# Nanobody design against a RelE/ParE family toxin

The target was a bacterial type II toxin-antitoxin system toxin of the RelE/ParE family.

Target sequence: MRIFKTKDFDKDASGNGVPDNALVEAARRAEAGLLDAELGKFLIKQRIARTRSGRSRGFRAIAVFRKNDLAVFVHLFGKNEKSSLSPAEEGTFREAAKIIAALPQDKIAALVAAGEWIEVEQ

Starting nanobody, numbered sequentially rather than by an antibody scheme: QVQLVETGGGLVQAGGSLRLSCVASGGTSSISAVGWFRQAPGKERDFVAGIDFIRGALYYQDSVKGRFTISRDNAKNTVYLQMNSLKPEDTAVYYCKAVLPTSSRSPNHPSVWGRGTLVTVSS

Computed backbone of the complex, before any changes:
């Protein structure tokens, strides 16, 4: 499975001290089917551990997920933000998830080359 | 038709221990993973611990690491959650989830939930 962050997610994750290995752990739990919430056919909400100083509470994130294939982290909920999407936001993410889950490898490579997506090292 | 029953919940003093059991019945040989989740009043259902039967991986939420242990007894089709050093913030309804195989590349694993068992930790 390949794991990516969008540019915007990477900015938010860096600003909140969310390391890449926490994203790998969350994606591996999702690959095993251990999901916090299923929001649609390729759209999940998943807890992300914040591990810098021990047992601090984690964040929640929205990811586009296709088992054994692809995880793309697209939205990180803020520290004081409710961990839920409005109906309009959810509709937007569900449509984006369909598009992202259908991308061929050459389009994914173009997004990485353009800096729009960042691949997470495993 | 996989079915799950959680047992072992109850009232316990802070610092105490409980062992939860998730007993599976029906076509249990198809189960690929089991997870424990919990839901406190007014909060979202939150992942606690999980066991991946295919890879043998164990997962723990950071707040329970070192206190909770997930284990499996294949002969009894049972997954346990040993909960030690319990705190009032561990108070919740605890659910087990069994993950079934899928034939598609979807995050939507077929899964089954138990009914839940209440754990109350008093101070």
């Amino acid at each position: 499975m390949r794991i990516f962050k969008t540019k915007d997610f990477d900015k938010d994750a860096s600003g909140n001290g969310v390391p890449d290995n926490a994203l790998v752990e969350a994606a591996r739990r999702a690959e095993a089917g251990l999901l916090d919430a299923e929001l649609g056919k390729f759209l999940i909400k998943q807890r992300i551990a914040r591990t810098r100083s021990g047992r601090s509470r984690g964040f929640r994130a929205i990811a586009v997920f296709r088992k054994n294939d692809l995880a793309v982290f697209v939205h990180l909920f803020g520290k004081n933000e409710k961990s839920s999407l409005s109906p309009a936001e959810e509709g937007t993410f569900r449509e984006a998830a369909k598009i992202i889950a259908a991308l061929p490898q050459d389009k994914i490579a173009a997004l990485v080359a353009a800096g729009e997506w960042i691949e997470v090292e495993q | 038709q996989v079915q799950l029953v959680e047992t072992g919940g109850g009232l316990v003093q802070a610092g105490g221990s409980l062992r939860l059991s998730c007993v599976a019945s029906g076509g249990t040989s198809s189960i690929s993973a089991v997870g424990w989740f919990r839901q406190a009043p007014g909060k979202e259902r939150d992942f606690v611990a999980g066991i991946d039967f295919i890879r043998g991986a164990l997962y723990y939420q950071d707040s329970v690491k070192g206190r909770f242990t997930i284990s499996r007894d294949n002969a009894k089709n049972t997954v346990y959650l040993q909960m030690n050093s319990l705190k009032p913030e561990d108070t919740a309804v605890y659910y087990c989830k069994a993950v079934l195989p899928t034939s598609s590349r979807s995050p939507n694993h077929p899964s089954v939930w138990g009914r839940g068992t209440l754990v109350t930790v008093s101070s």

All structures and outcomes here are computed predictions, plausible but untested by experiment.

1. N108Y, in the nanobody's CDR3 loop, made a better predicted binder and became the baseline. The asparagine had only grazed target E38, G40 and K41. Tyrosine packed against those residues and against L35, I44 and F65, and hydrogen bonded to the target backbone at G40, F42 and L43. A ring tipped with a hydroxyl plausibly suited this mix of greasy side chains and available backbone.

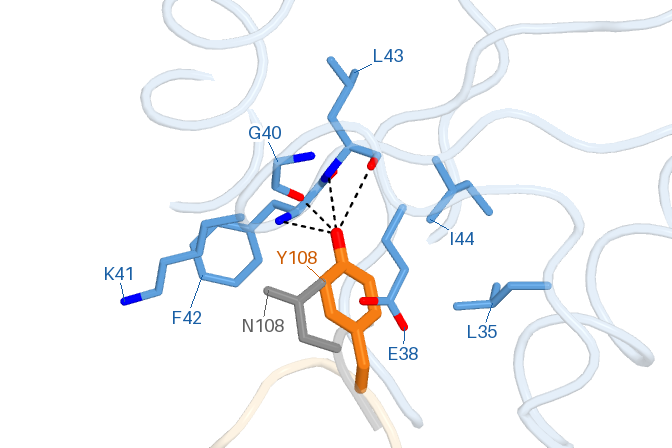
N108Y beside target L35, E38 and G40 through I44, with the old side chain gray, the new one orange and target residues blue. Each close-up shows one of several predicted models, with close polar atoms joined by dashes; the text counts only contacts that most of the models share.

2. D52R, in CDR2, gave a far poorer predicted binder. Arginine lay against target A32, as aspartate had, but binder A33 lost its packing on target L34, and binder Y59 lost target E25. The longer, oppositely charged side chain may have unsettled its neighbors while finding no new partner.

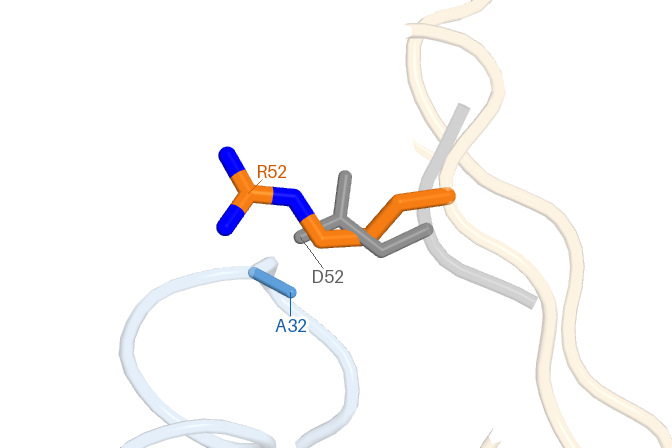
D52R shown with target A32.

3. With Y59K, also in CDR2, the candidate was a far poorer predicted binder. Tyrosine had rested across target E25, R28 and R29 on a helix, and L34 in the following loop. The lysine version could not be placed reliably on the target. Losing a broad ring and putting positive charge near arginines are both possible causes.

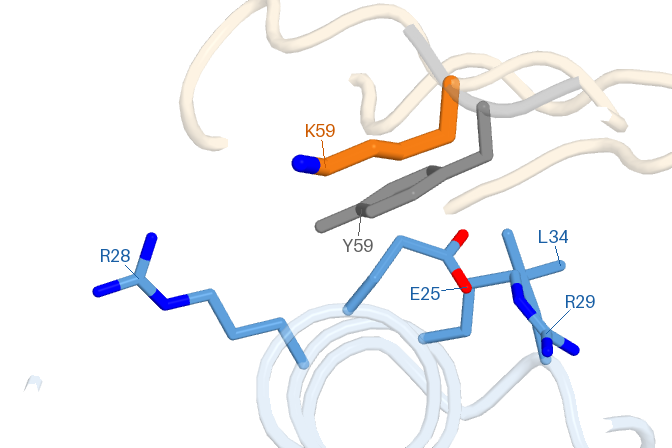
Y59K shown with target E25, R28, R29 and L34.

4. The CDR1 change G35L produced a far poorer predicted binder. Glycine had made only glancing contact with target L34, and with leucine there was no trustworthy bound arrangement. There may have been no room for a large side chain, either against the target or within the nanobody.

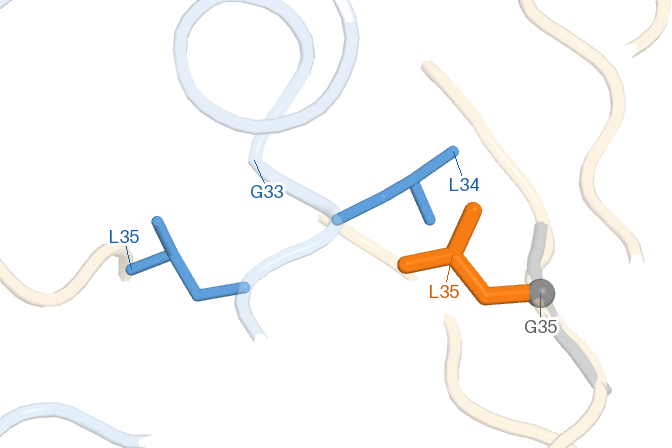
G35L laid onto the earlier design's pose, with target G33, L34 and L35.

5. Y108A, in CDR3, left the candidate about as good a predicted binder as the baseline, which kept its tyrosine. The ring's packing and hydrogen bonds gave way to a faint contact with target E38. Binder E44 also lost a salt bridge to target R60 and a hydrogen bond to S83. Meanwhile binder R105 settled against target R66, despite their like charges, and made a backbone hydrogen bond with K67. That rearrangement may have compensated, so the tyrosine was apparently dispensable.

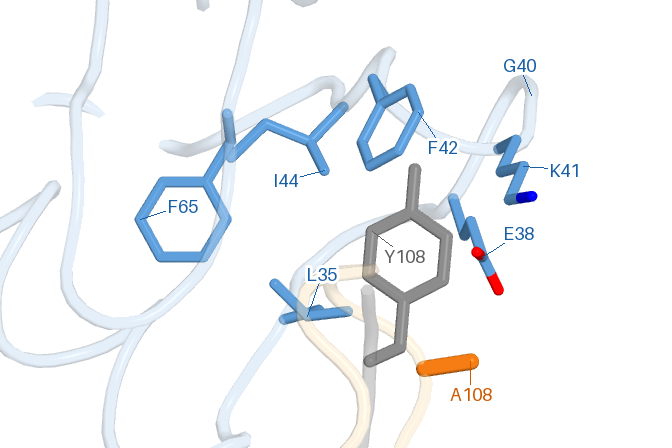
Y108A shown with target L35, E38, G40, K41, F42, I44 and F65.

6. V99I, in CDR3, made neither a better nor a poorer predicted binder and was not kept. Valine had packed on target G33, and isoleucine reached L34 as well. Small gains elsewhere, including binder P107 packing on target I44, came with losses, including binder K97's hydrogen bond to the target G33 backbone. The extra carbon seemed tolerated without adding much.

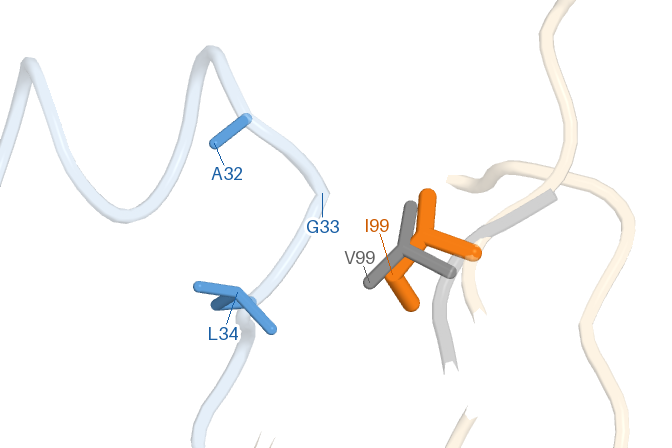
V99I shown with target A32, G33 and L34.

7. Together, the CDR3 changes V99A and T102S yielded a better predicted binder, and both entered the baseline. Alanine kept valine's contact with target G33, while serine hydrogen bonded to target K67, which threonine had hardly reached. Binder S103 and P107 also gained hydrogen bonds to K67 through their backbones, although binder K97's bond to target G33 and some packing were lost. Smaller side chains may have let the loop settle around K67, but neither change was tested alone.

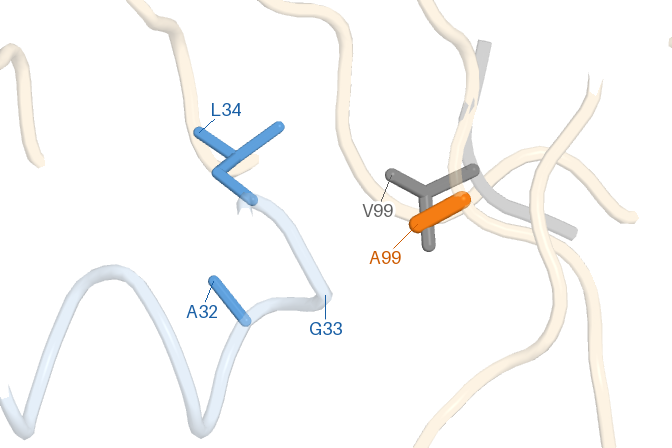
V99A shown with target A32, G33 and L34.

8. A far poorer predicted binder came from D52W in CDR2. Tryptophan touched target E31 in addition to A32, but binder R55 lost its salt bridge to E31, and binder Y59 again lost target E25. Since arginine had also fared badly here, the position probably needed a short side chain, a negative charge, or both.

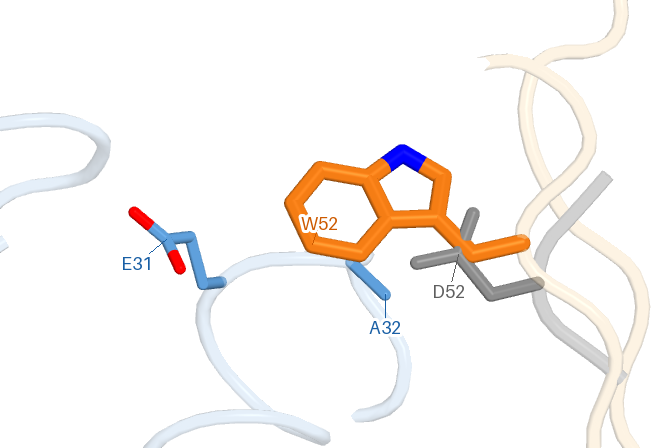
D52W shown with target E31 and A32.

9. The candidate carrying R105Y, in CDR3, was a poorer predicted binder. Arginine had only brushed target R66, and tyrosine held no lasting contact with the target. Removing a positive charge near another might have been expected to help, and binder F47 even gained packing on target L34. The contacts did not explain the decline.

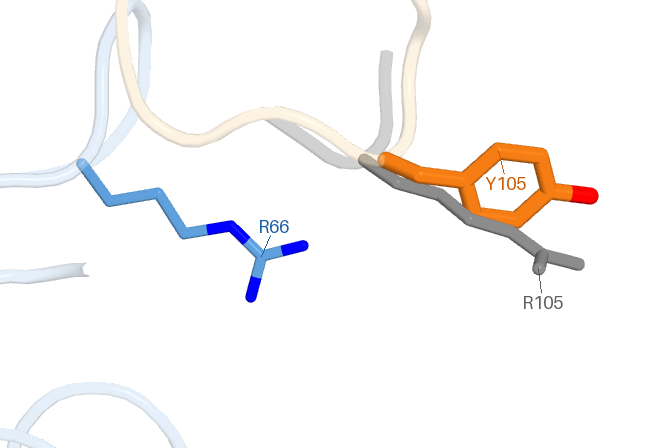
R105Y shown with target R66.

10. S106V, in CDR3, also resulted in a poorer predicted binder. Both serine and valine hydrogen bonded to target K67 through their backbone, so the contacts offered no clear cause. One possibility is that a purely hydrophobic side chain suited the lysine's surroundings less well than one bearing a hydroxyl.

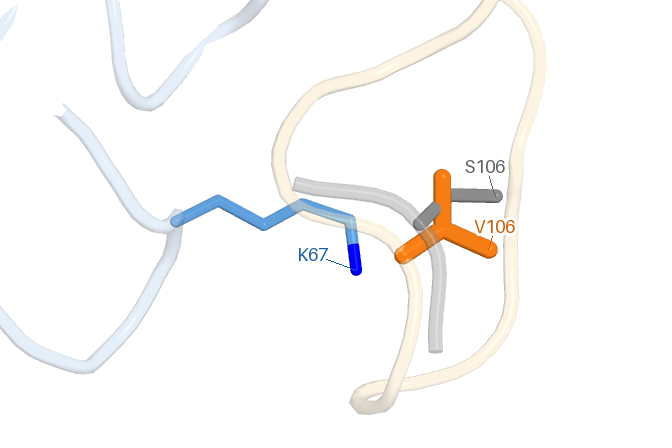
S106V shown with target K67.

11. Y59W, in CDR2, gave a better predicted binder and was carried into the baseline. Tyrosine had been packing on target E25, R28 and R29. Tryptophan kept R29 and traded the others for A32 and L34, where the helix runs into a loop. The larger ring probably covered this more hydrophobic patch well, enough to outweigh the loss of binder R55's salt bridge to target E31.

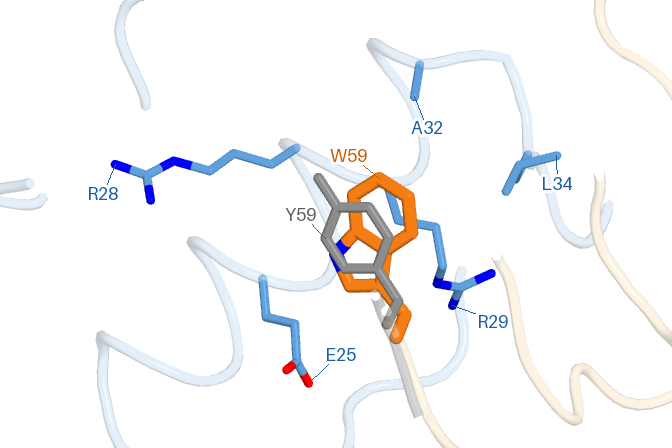
Y59W shown with target E25, R28, R29, A32 and L34.

12. Pairing S104D with S106T in CDR3 made an equally good predicted binder, more or less, and the baseline stayed. Position 104 went from skimming target K67 to hydrogen bonding with target N68. Threonine kept the backbone bond from position 106 to K67 and added a side-chain one. Binder D62 lost its packing on target A49, and the new bonds brought no net benefit.

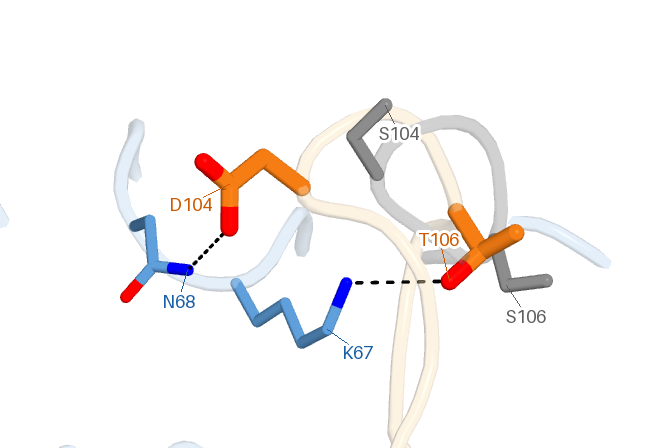
S104D and S106T shown with target K67 and N68.

13. On its own, S106T was likewise a comparable predicted binder and was not adopted. Threonine again added a hydrogen bond to target K67 while preserving serine's backbone bond. It has nearly the shape of valine, which had done worse, suggesting that the hydroxyl mattered more than branching at this CDR3 position.

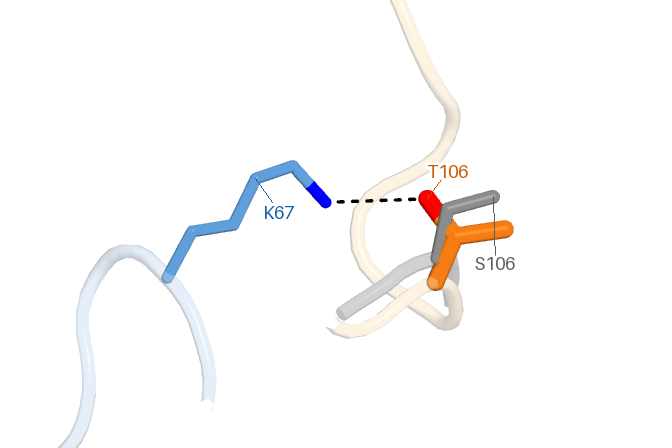
S106T shown with target K67.

14. S104D alone gave no better or poorer a predicted binder, so serine remained in CDR3. Like serine, aspartate made only slight contact with target K67, and the bond to target N68 seen in the paired candidate was absent. An acid near a lysine looked promising, but no salt bridge formed.

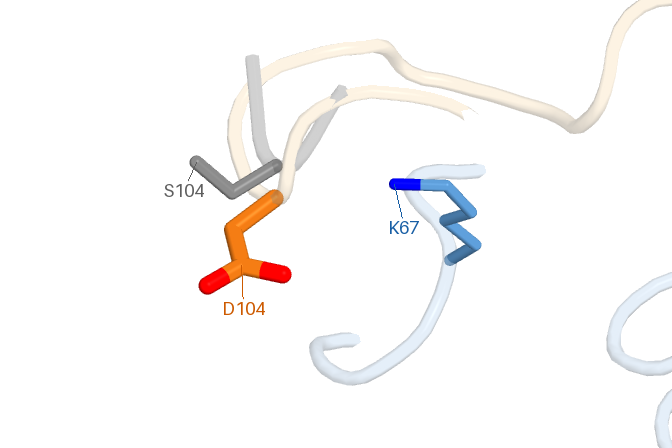
S104D shown with target K67.

15. Y108Q, in CDR3, led to a poorer predicted binder. Tyrosine had packed on target L35, E38, I44 and F65 and bonded to the nearby backbone, whereas glutamine only skirted the area. Binder H109 picked up packing on target L35 and F65, but binder S103 and S106 lost their backbone bonds to target K67. Because alanine had been tolerated on an earlier baseline, the missing ring may not be the whole story. A polar amide, like the original asparagine, may simply have fitted badly.

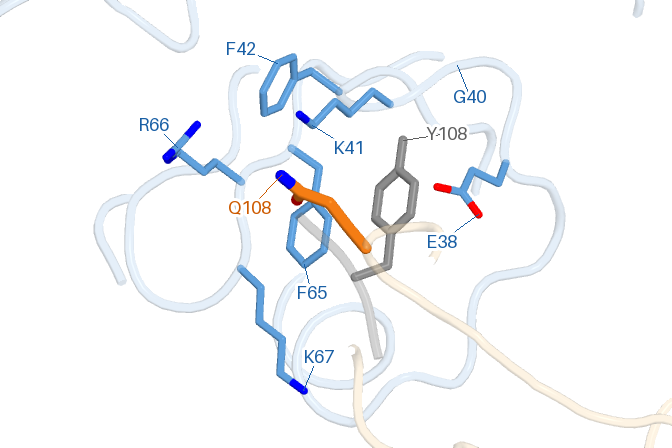
Y108Q shown with target E38, G40, K41, F42, F65, R66 and K67.

16. With S102L in CDR3, the design became a poorer predicted binder. Leucine packed against target K67 but could not replace serine's hydrogen bond to it, and binder D62 lost contact with target A49. This suggested that a small polar side chain served the position better than hydrophobic bulk.

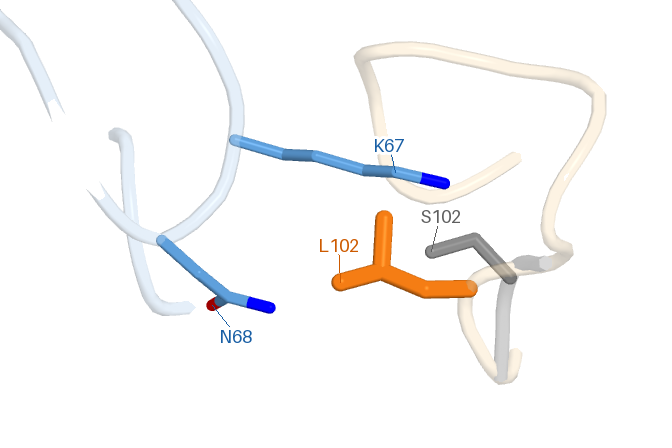
S102L shown with target K67 and N68.

17. A99N, in CDR3, made a far poorer predicted binder. Asparagine kept alanine's packing on target G33 and added hydrogen bonds to the backbone of A32 and G33. However, binder S102 lost its bond to target K67, and binder E44 lost its links to target K45 and S83. Binder R105 moved against the like-charged target R66, gaining a backbone bond to K67. Since the larger isoleucine had been tolerated earlier, polarity was a likelier problem than size alone.

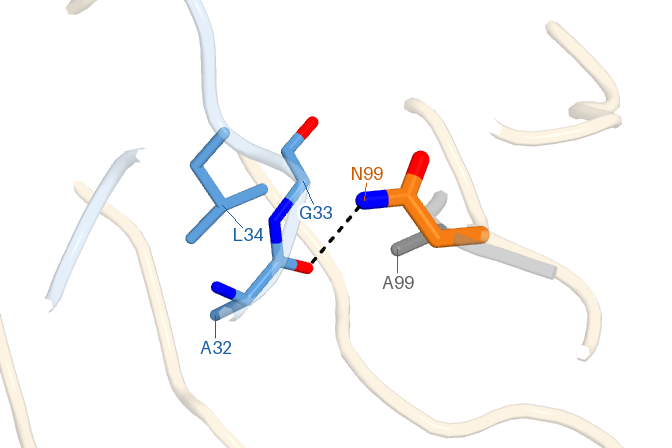
A99N shown with target A32, G33 and L34.

The best design overall was candidate 11, which combined Y59W, V99A, T102S and N108Y. It was a far better predicted binder than the starting nanobody, with a confidently modelled interface.

Final nanobody: QVQLVETGGGLVQAGGSLRLSCVASGGTSSISAVGWFRQAPGKERDFVAGIDFIRGALWYQDSVKGRFTISRDNAKNTVYLQMNSLKPEDTAVYYCKAALPSSSRSPYHPSVWGRGTLVTVSS

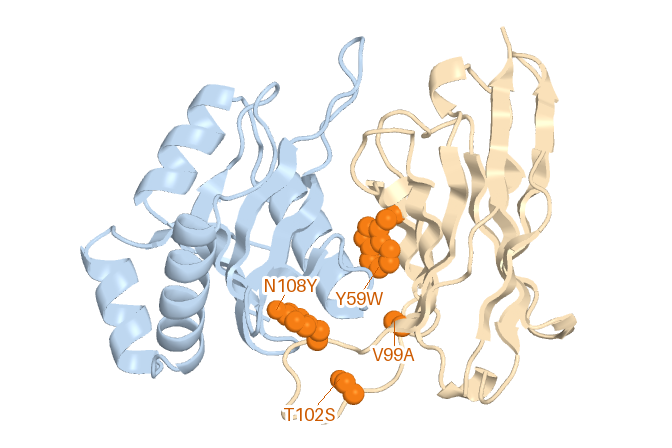
The whole final complex, with the target pale blue, the binder pale orange and side chains that differ from the start as orange spheres.

Against this target, the predictions favored close, mostly nonpolar coverage of the stretch from target R29 to L35. Binder position 59 did best with a broad aromatic, tryptophan over tyrosine, lying on target R29, A32 and L34. Position 99 suited a nonpolar side chain against target G33, with alanine in the best design. Binder A33, F37 and F47 supplied further packing on this stretch.

In CDR3, the predictions favored tyrosine at 108, reaching target L35, I44, F65 and the nearby backbone, although alanine matched it in one setting. Target K67 was the focus of hydrogen bonds from binder S102's side chain and the backbone of S103, S106 and P107. Serine suited 102, and either serine or threonine suited 106. In the framework, binder E44 formed a salt bridge with target K45, and binder D46 paired with target R47 and R60, though neither acid was varied.

The predictions argued against long or bulky replacements for binder G35 and D52, lysine at 59, amides at 99 and 108, purely hydrophobic side chains at 102 and 106, and tyrosine in place of R105. Extra contacts at the changed residue were an unreliable guide, especially when neighboring residues lost their own hold on the target.